User: How does this 64-residue minibinder sit on its target, a thioesterase from Henriciella?

Starting design: DELTITFYFDDDPDVIFAGSIHLKDDDDDRKILIIIYRDSDGNLYLLATVTKNGDKNVFKQKIQ

Target: MNLFFRLLLVFLRASLARPRVSLFDVTRLRSRVMLTDQDMFAHMTNSRYFSFSDLAVINYIVRTGTWPKLRKRGWFPVVCAESVTFSRMLSWRDRFEIETRLVGWTDTYMCLQHDFTRNGKTGATVRIIARFASRKRDRVTMDDVVAYLGVERQSPPLPPEYEAMVDDVEAARLARANESRVPA

Computed backbone of the complex, before any changes:
Amino acid sequence: MNLFFRLLLVFLRASLARPRVSLFDVTRLRSRVMLTDQDMFAHMTNSRYFSFSDLAVINYIVRTGTWPKLRKRGWFPVVCAESVTFSRMLSWRDRFEIETRLVGWTDTYMCLQHDFTRNGKTGATVRIIARFASRKRDRVTMDDVVAYLGVERQSPPLPPEYEAMVDDVEAARLARANESRVPA
Amino acid sequence: DELTITFYFDDDPDVIFAGSIHLKDDDDDRKILIIIYRDSDGNLYLLATVTKNGDKNVFKQKIQ
Repeated sequence: MNLFFRLLLVFLRASLARPRVSLFDVTRLRSRVMLTDQDMFAHMTNSRYFSFSDLAVINYIVRTGTWPKLRKRGWFPVVCAESVTFSRMLSWRDRFEIETRLVGWTDTYMCLQHDFTRNGKTGATVRIIARFASRKRDRVTMDDVVAYLGVERQSPPLPPEYEAMVDDVEAARLARANESRVPA
Repeated sequence: DELTITFYFDDDPDVIFAGSIHLKDDDDDRKILIIIYRDSDGNLYLLATVTKNGDKNVFKQKIQ
């Protein structure tokens, strides 16, 4: 329930914001840690970083003009992995910004980063890899997506953390495919 | 210095859980990847891959 109202507010504010920004611009979402975001020790829980990630993604896709284009094409993102790396925990009444950027892409995965900053210092980083699916069940590649969005450049080099996340997704799939082998 | 928690999301209904914990210090780099899944016979397995400074060890155990 709280998340629904936050999503609606973020969507409305992003929709009214002009002018639109580039896919490669950093978008910013200001927020504050509330009682409903915390555990009994007044620190923001790990799951709440991912909830705020959802808000920041909505802000990003609306501000960049990506949302109506994807909707028209019948494409939707499917999150394949999310990670959070902590440098400093956020606590009750902390004001923070979520800085969201497109870091790059592979043939399959779009890679986003959220930096949770307070007073100019990063307290946590959320990294996301996602793929796109089609309502028509067609295979959708990142080359398809970026061409549709009018991007004429190649992906920037990915930071090694994203390569590691991709490797782990692929390793997990390989481990399952090999389940019929005799255990070592 | 750094603690990273990662969740992996799979469309396969036989994957019950997939996640990792990565601890990175100046001289040490340790990671555990845990997958809980059901095979084609309905057996439930835990698969753990432990990586320490590049060396992988895989543990697989039938749970039920």

Expert: The binder's first strand pairs with a target strand, making backbone hydrogen bonds to Cys80, Glu82, Val84 and Phe86. The following loop and later strands meet a target helix bearing Asp168, Ala172, Arg173, Arg176 and Glu179. All structures and binding outcomes here are predicted, not measured.

User: What does Tyr37His do in the binder's third strand?

Expert: Computed binding stays about level. Histidine rests against target Glu179 as tyrosine does and adds a hydrogen bond to it, with no evident benefit. The starting design stays.

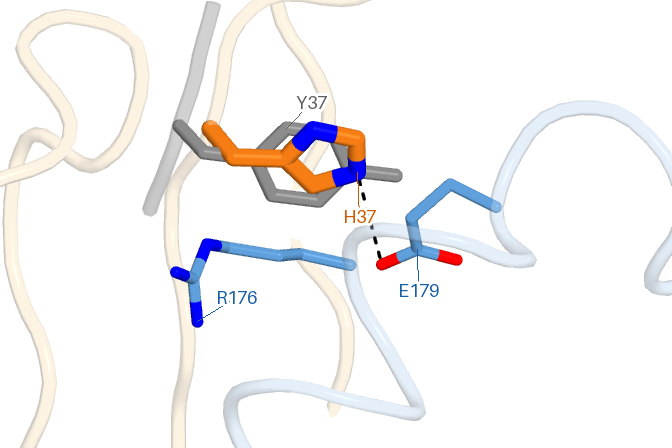
Tyr37His near target Arg176 and Glu179, with the old side chain gray, the new one orange and target residues blue. Here and below, any dashes link polar atoms that lie close in one sampled model; some don't hold up in repeat predictions, and the text doesn't count them.

User: And Thr4Met + Asp10Tyr + Leu47Val?

Expert: Predicted affinity falls. Beforehand, binder Thr4 hydrogen-bonds to target Thr85, Asp10 forms salt bridges with target Arg173 and Arg176, and Leu47 touches target Ala175. The mutant cannot be placed reliably, so its contacts are unknown and no single mutation can be blamed.

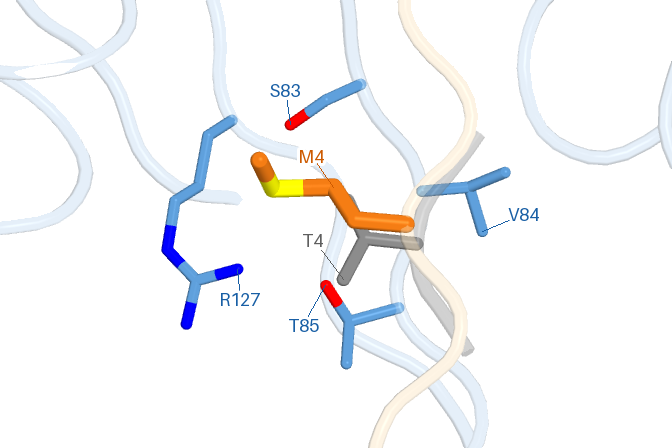
Thr4Met with target Ser83, Val84, Thr85 and Arg127.

User: What about Ile5Leu + Asp12Trp + Ile35Trp?

Expert: Computed binding hardly moves. Leu5 keeps the strand pairing and reaches target Asn46. Trp12 trades a salt bridge with target Arg176 for packing, while Trp35 stays on target Ala172. Binder Val15 and Leu47 lose their helix contacts, perhaps offsetting anything the larger rings offer.

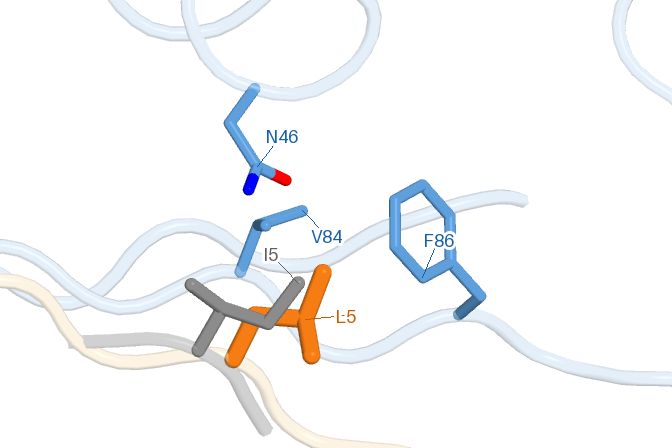
Ile5Leu with target Asn46, Val84 and Phe86.

User: How does Phe9Met + Asp10Tyr + Lys31Asn fare?

Expert: Predicted affinity is about the same. Met9 retains most of phenylalanine's contacts, on target Val79, Cys80 and Glu82. Tyr10 gives up the salt bridges to lie against target Ala172 and Arg173, hydrogen-bonding to the latter's backbone. Asn31 loses the salt bridge to target Asp168. Gains and losses may be cancelling.

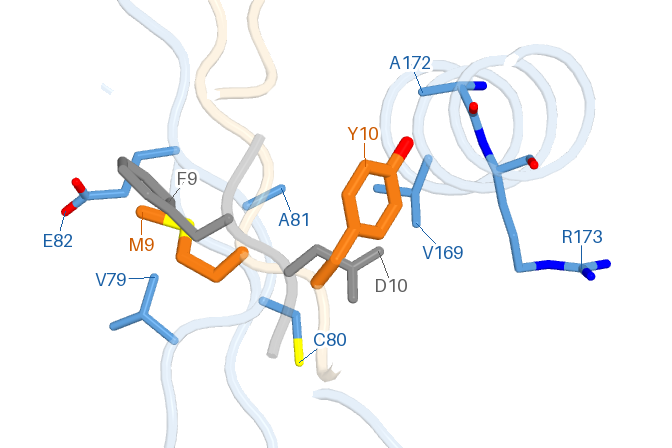
Phe9Met and Asp10Tyr with target Val79 through Glu82, Ala172 and Arg173.

User: What of Val15Ile, in the binder's loop?

Expert: It leaves computed binding essentially unchanged. The slightly larger side chain leans on target Arg176 just as valine does, and binder Leu47 slips off target Ala175.

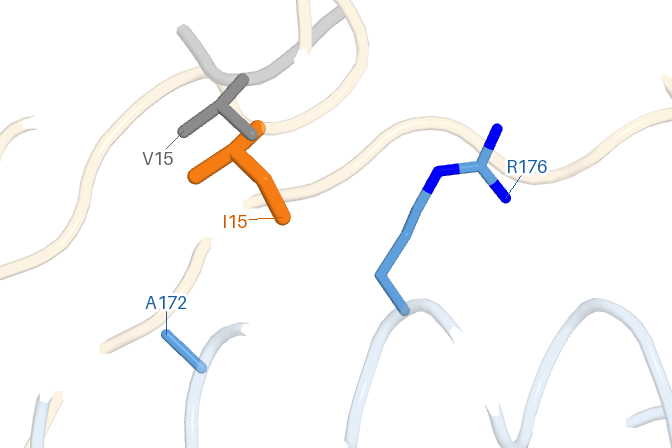
Val15Ile with target Ala172 and Arg176.

User: And Thr6His, in the first strand?

Expert: Computed binding goes down. Threonine sits against target Ser83, whereas the mutant has no dependable placement. A bulky ring may fit poorly beside the paired strands, though there are no contacts to confirm this.

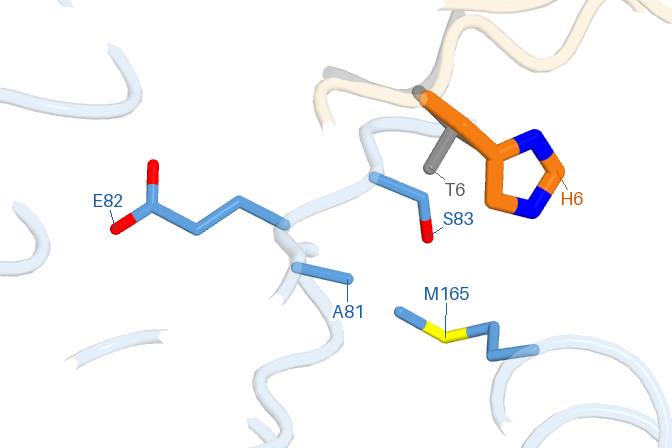
Thr6His with target Ala81, Glu82, Ser83 and Met165.

User: What happens with Asp10Ile?

Expert: Predicted affinity rises sharply, making this the best design so far. The loop residue exchanges salt bridges with target Arg173 and Arg176 for packing on Ala172 and Arg173. Binder Asp14 now pairs with target Arg176, and binder Leu33 meets target Asp168, although Leu47 leaves target Ala175.

Alanine and the hydrocarbon stem of arginine offer a nonpolar surface, which isoleucine probably covers without the cost of stripping water from a charge. Tyrosine reaches the same patch with no net gain, but its companion mutations cloud the comparison.

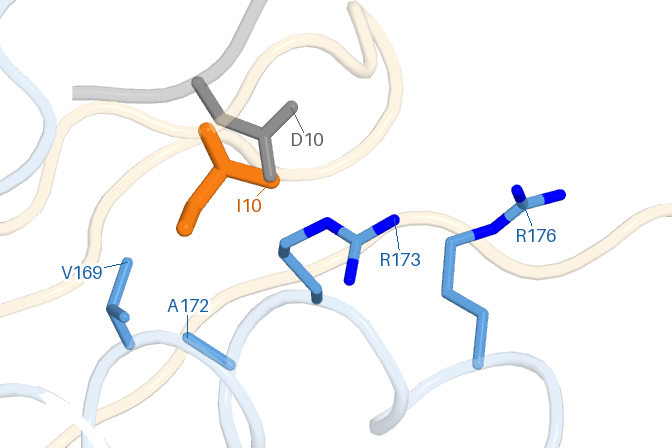
Asp10Ile with target Val169, Ala172, Arg173 and Arg176.

User: On that design, what does Thr6Ser + Phe7Gln + Val15Ile do?

Expert: Computed binding goes up by a large margin, and all three join the best design so far. Ser6 still touches target Ser83. Gln7 keeps the backbone bond to target Glu82 but gives up phenylalanine's contact with target Phe50. Ile15 settles on target Arg176, which valine only grazes in this background.

Binder Ile5 and Ile10 gain packing on target Phe86 and Val169, respectively, while binder Asp12 and Arg38 lose bonds to target Arg176. The interface may seat better overall, but no mutation can take sole credit, and Val15Ile alone is neutral in the starting design.

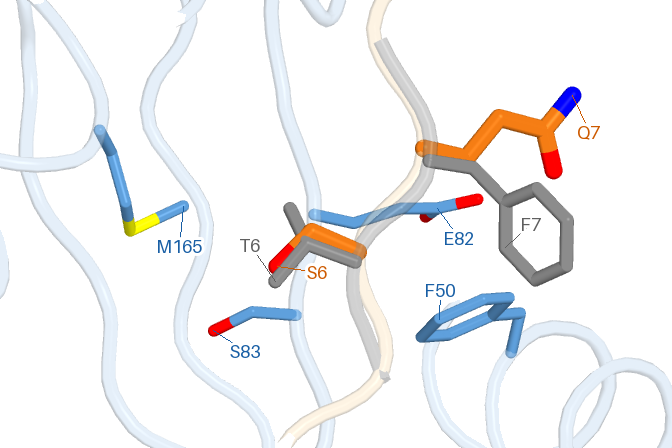
Phe7Gln and Thr6Ser with target Phe50, Glu82, Ser83 and Met165.

User: What if Thr4Val is added?

Expert: Predicted affinity holds steady. Valine has threonine's shape and still lies against target Thr85, but cannot make its hydrogen bond. That bond seems dispensable, or a new one from binder Ser6 to target Ser83 compensates.

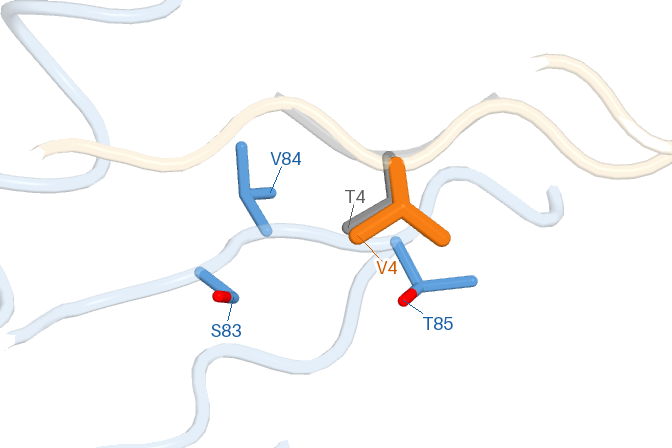
Thr4Val with target Ser83, Val84 and Thr85.

User: And Glu2Tyr instead?

Expert: There is no real change in computed binding. At the start of the binder's first strand, both the acid and the aromatic ring rest on target Thr85, so the charge appears unimportant.

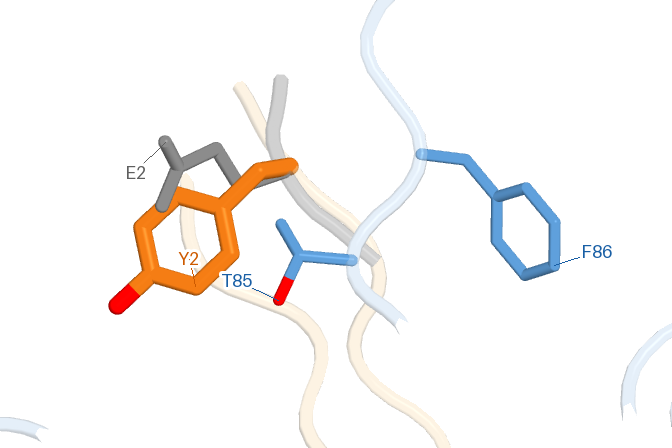
Glu2Tyr with target Thr85 and Phe86.

User: How about Phe59Asn, in the fifth strand?

Expert: Predicted affinity falls. Either residue only brushes target Val182, so direct contact does not explain it. Elsewhere, binder Asp14, Leu33 and Ile35 lose some helix packing while Leu47 gains contacts. Phenylalanine may help hold the binder's sheet in shape.

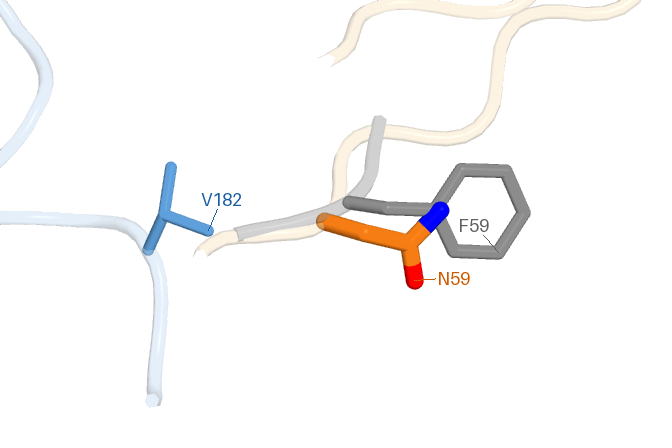
Phe59Asn with target Val182.

User: And next door, Val58Leu?

Expert: Computed binding is much the same. Leucine preserves the nonpolar contact with target Val182. Binder Leu47 gains packing on target Ala175 and Val182, and Lys60 on target Pro183, yet these extra contacts bring no clear advantage.

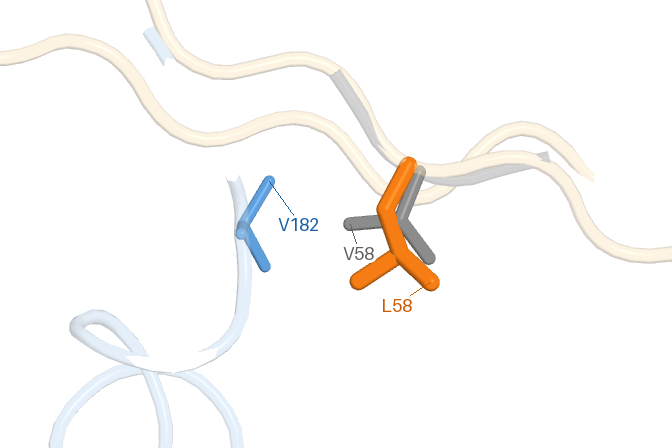
Val58Leu with target Val182.

User: What does reversing a charge with Glu2Arg do?

Expert: Predicted affinity neither rises nor falls appreciably. Arginine leaves target Thr85 and only skims Phe86. Together with the tyrosine mutant, this suggests that binder position 2 contributes little.

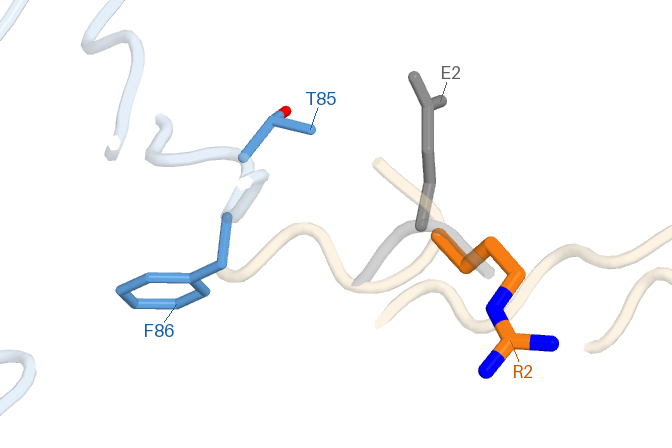
Glu2Arg with target Thr85 and Phe86.

User: What about Phe9Ser + Asp12Arg + Lys60Asn?

Expert: Computed binding goes down steeply. Ser9 holds on to target Cys80 but loses the ring's packing on Val79 and Glu82. In the fifth strand, Lys60 makes a salt bridge with target Glu179, bonds to the backbone of Glu179 and Val182, and lies along Val182 and Ala184; the shorter, neutral asparagine sustains none of this. Arg12 gains contact with target Arg173. The losses at positions 9 and 60 are plausible causes, but this mutant cannot separate them.

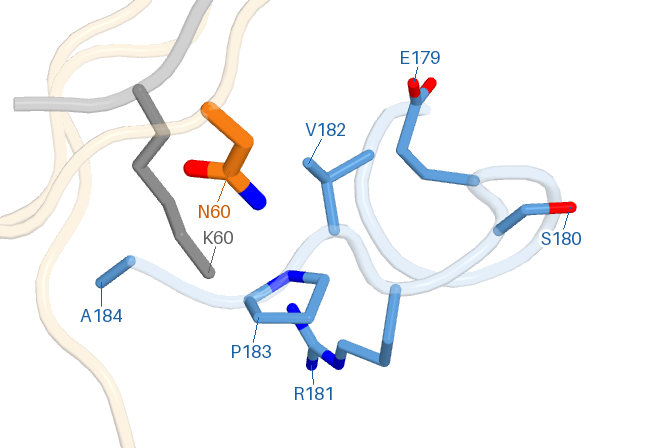
Lys60Asn with target Glu179 through Ala184.

User: And Phe9Ala + Ile15Ala + Leu47Asn?

Expert: Predicted affinity falls a long way. Ala9 retains the strand pairing but no longer reaches target Val79 or Glu82, and Ala15 lets go of target Arg176. In the fourth strand, Asn47 replaces packing on target Glu179 with a hydrogen bond. All three remove nonpolar bulk, which probably matters, though their individual shares are unknown.

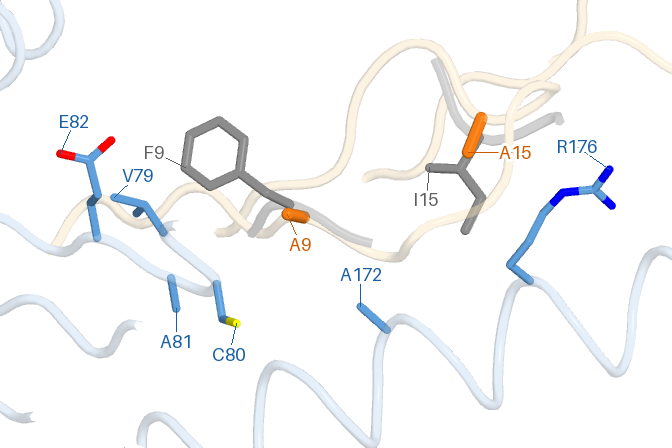
Phe9Ala and Ile15Ala with target Val79 through Glu82, Ala172 and Arg176.

User: What does Lys60Trp do alone?

Expert: Computed binding goes down. Tryptophan makes only glancing contact with target Pro183, forfeiting lysine's salt bridge and hydrogen bonds, and binder Leu33, Ile35 and Tyr37 each lose some helix packing. A flexible, positive side chain likely suits target Glu179 and the free backbone carbonyls near the helix end better than a rigid ring does.

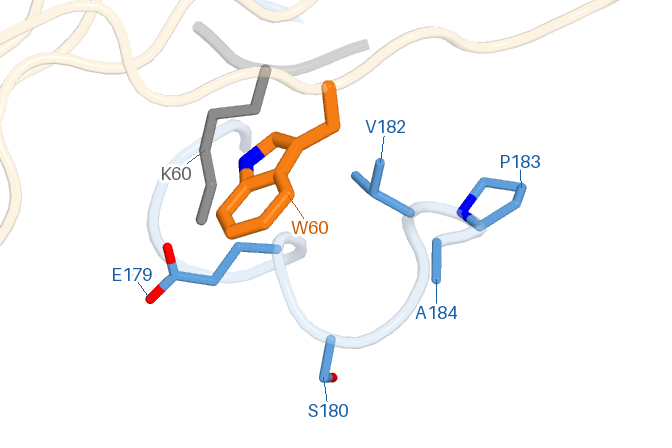
Lys60Trp with target Glu179, Val182, Pro183 and Ala184.

User: Which design comes out best overall?

Expert: The one carrying Thr6Ser + Phe7Gln + Asp10Ile + Val15Ile. Its predicted affinity is far above the starting design's, and its interface is modelled with confidence.

Final design: DELTISQYFIDDPDIIFAGSIHLKDDDDDRKILIIIYRDSDGNLYLLATVTKNGDKNVFKQKIQ

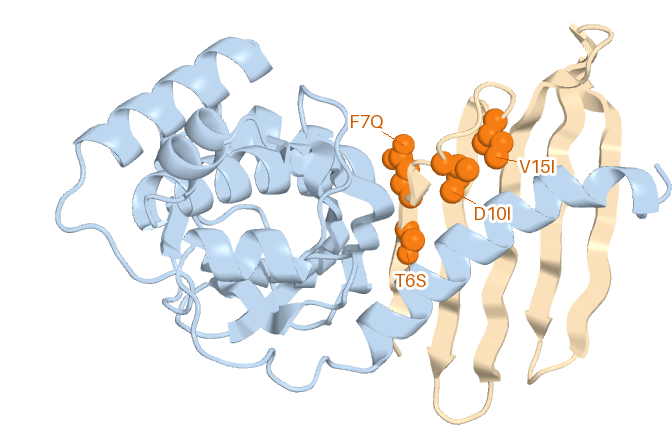
The final complex, with the target pale blue, the binder pale orange and side chains that differ from the start as orange spheres.

User: So what does this target want from a binder?

Expert: The predictions favor backbone pairing between binder positions 3, 5, 7 and 9 and the target strand from Cys80 to Phe86. They favor a small residue such as serine or threonine at binder position 6 and a large nonpolar one at 9, where methionine may stand in for phenylalanine. Position 2 is tolerant, and 4 accepts valine.

Against the target helix, the clearest preference is for isoleucine over aspartate at binder position 10, accompanied by nonpolar packing from 15, 33 and 35. At the helix end, the predictions favor lysine at binder position 60. They argue against histidine at 6, tryptophan at 60 and asparagine in place of Phe59, and, from combined mutations only, against shrinking the side chain at 9.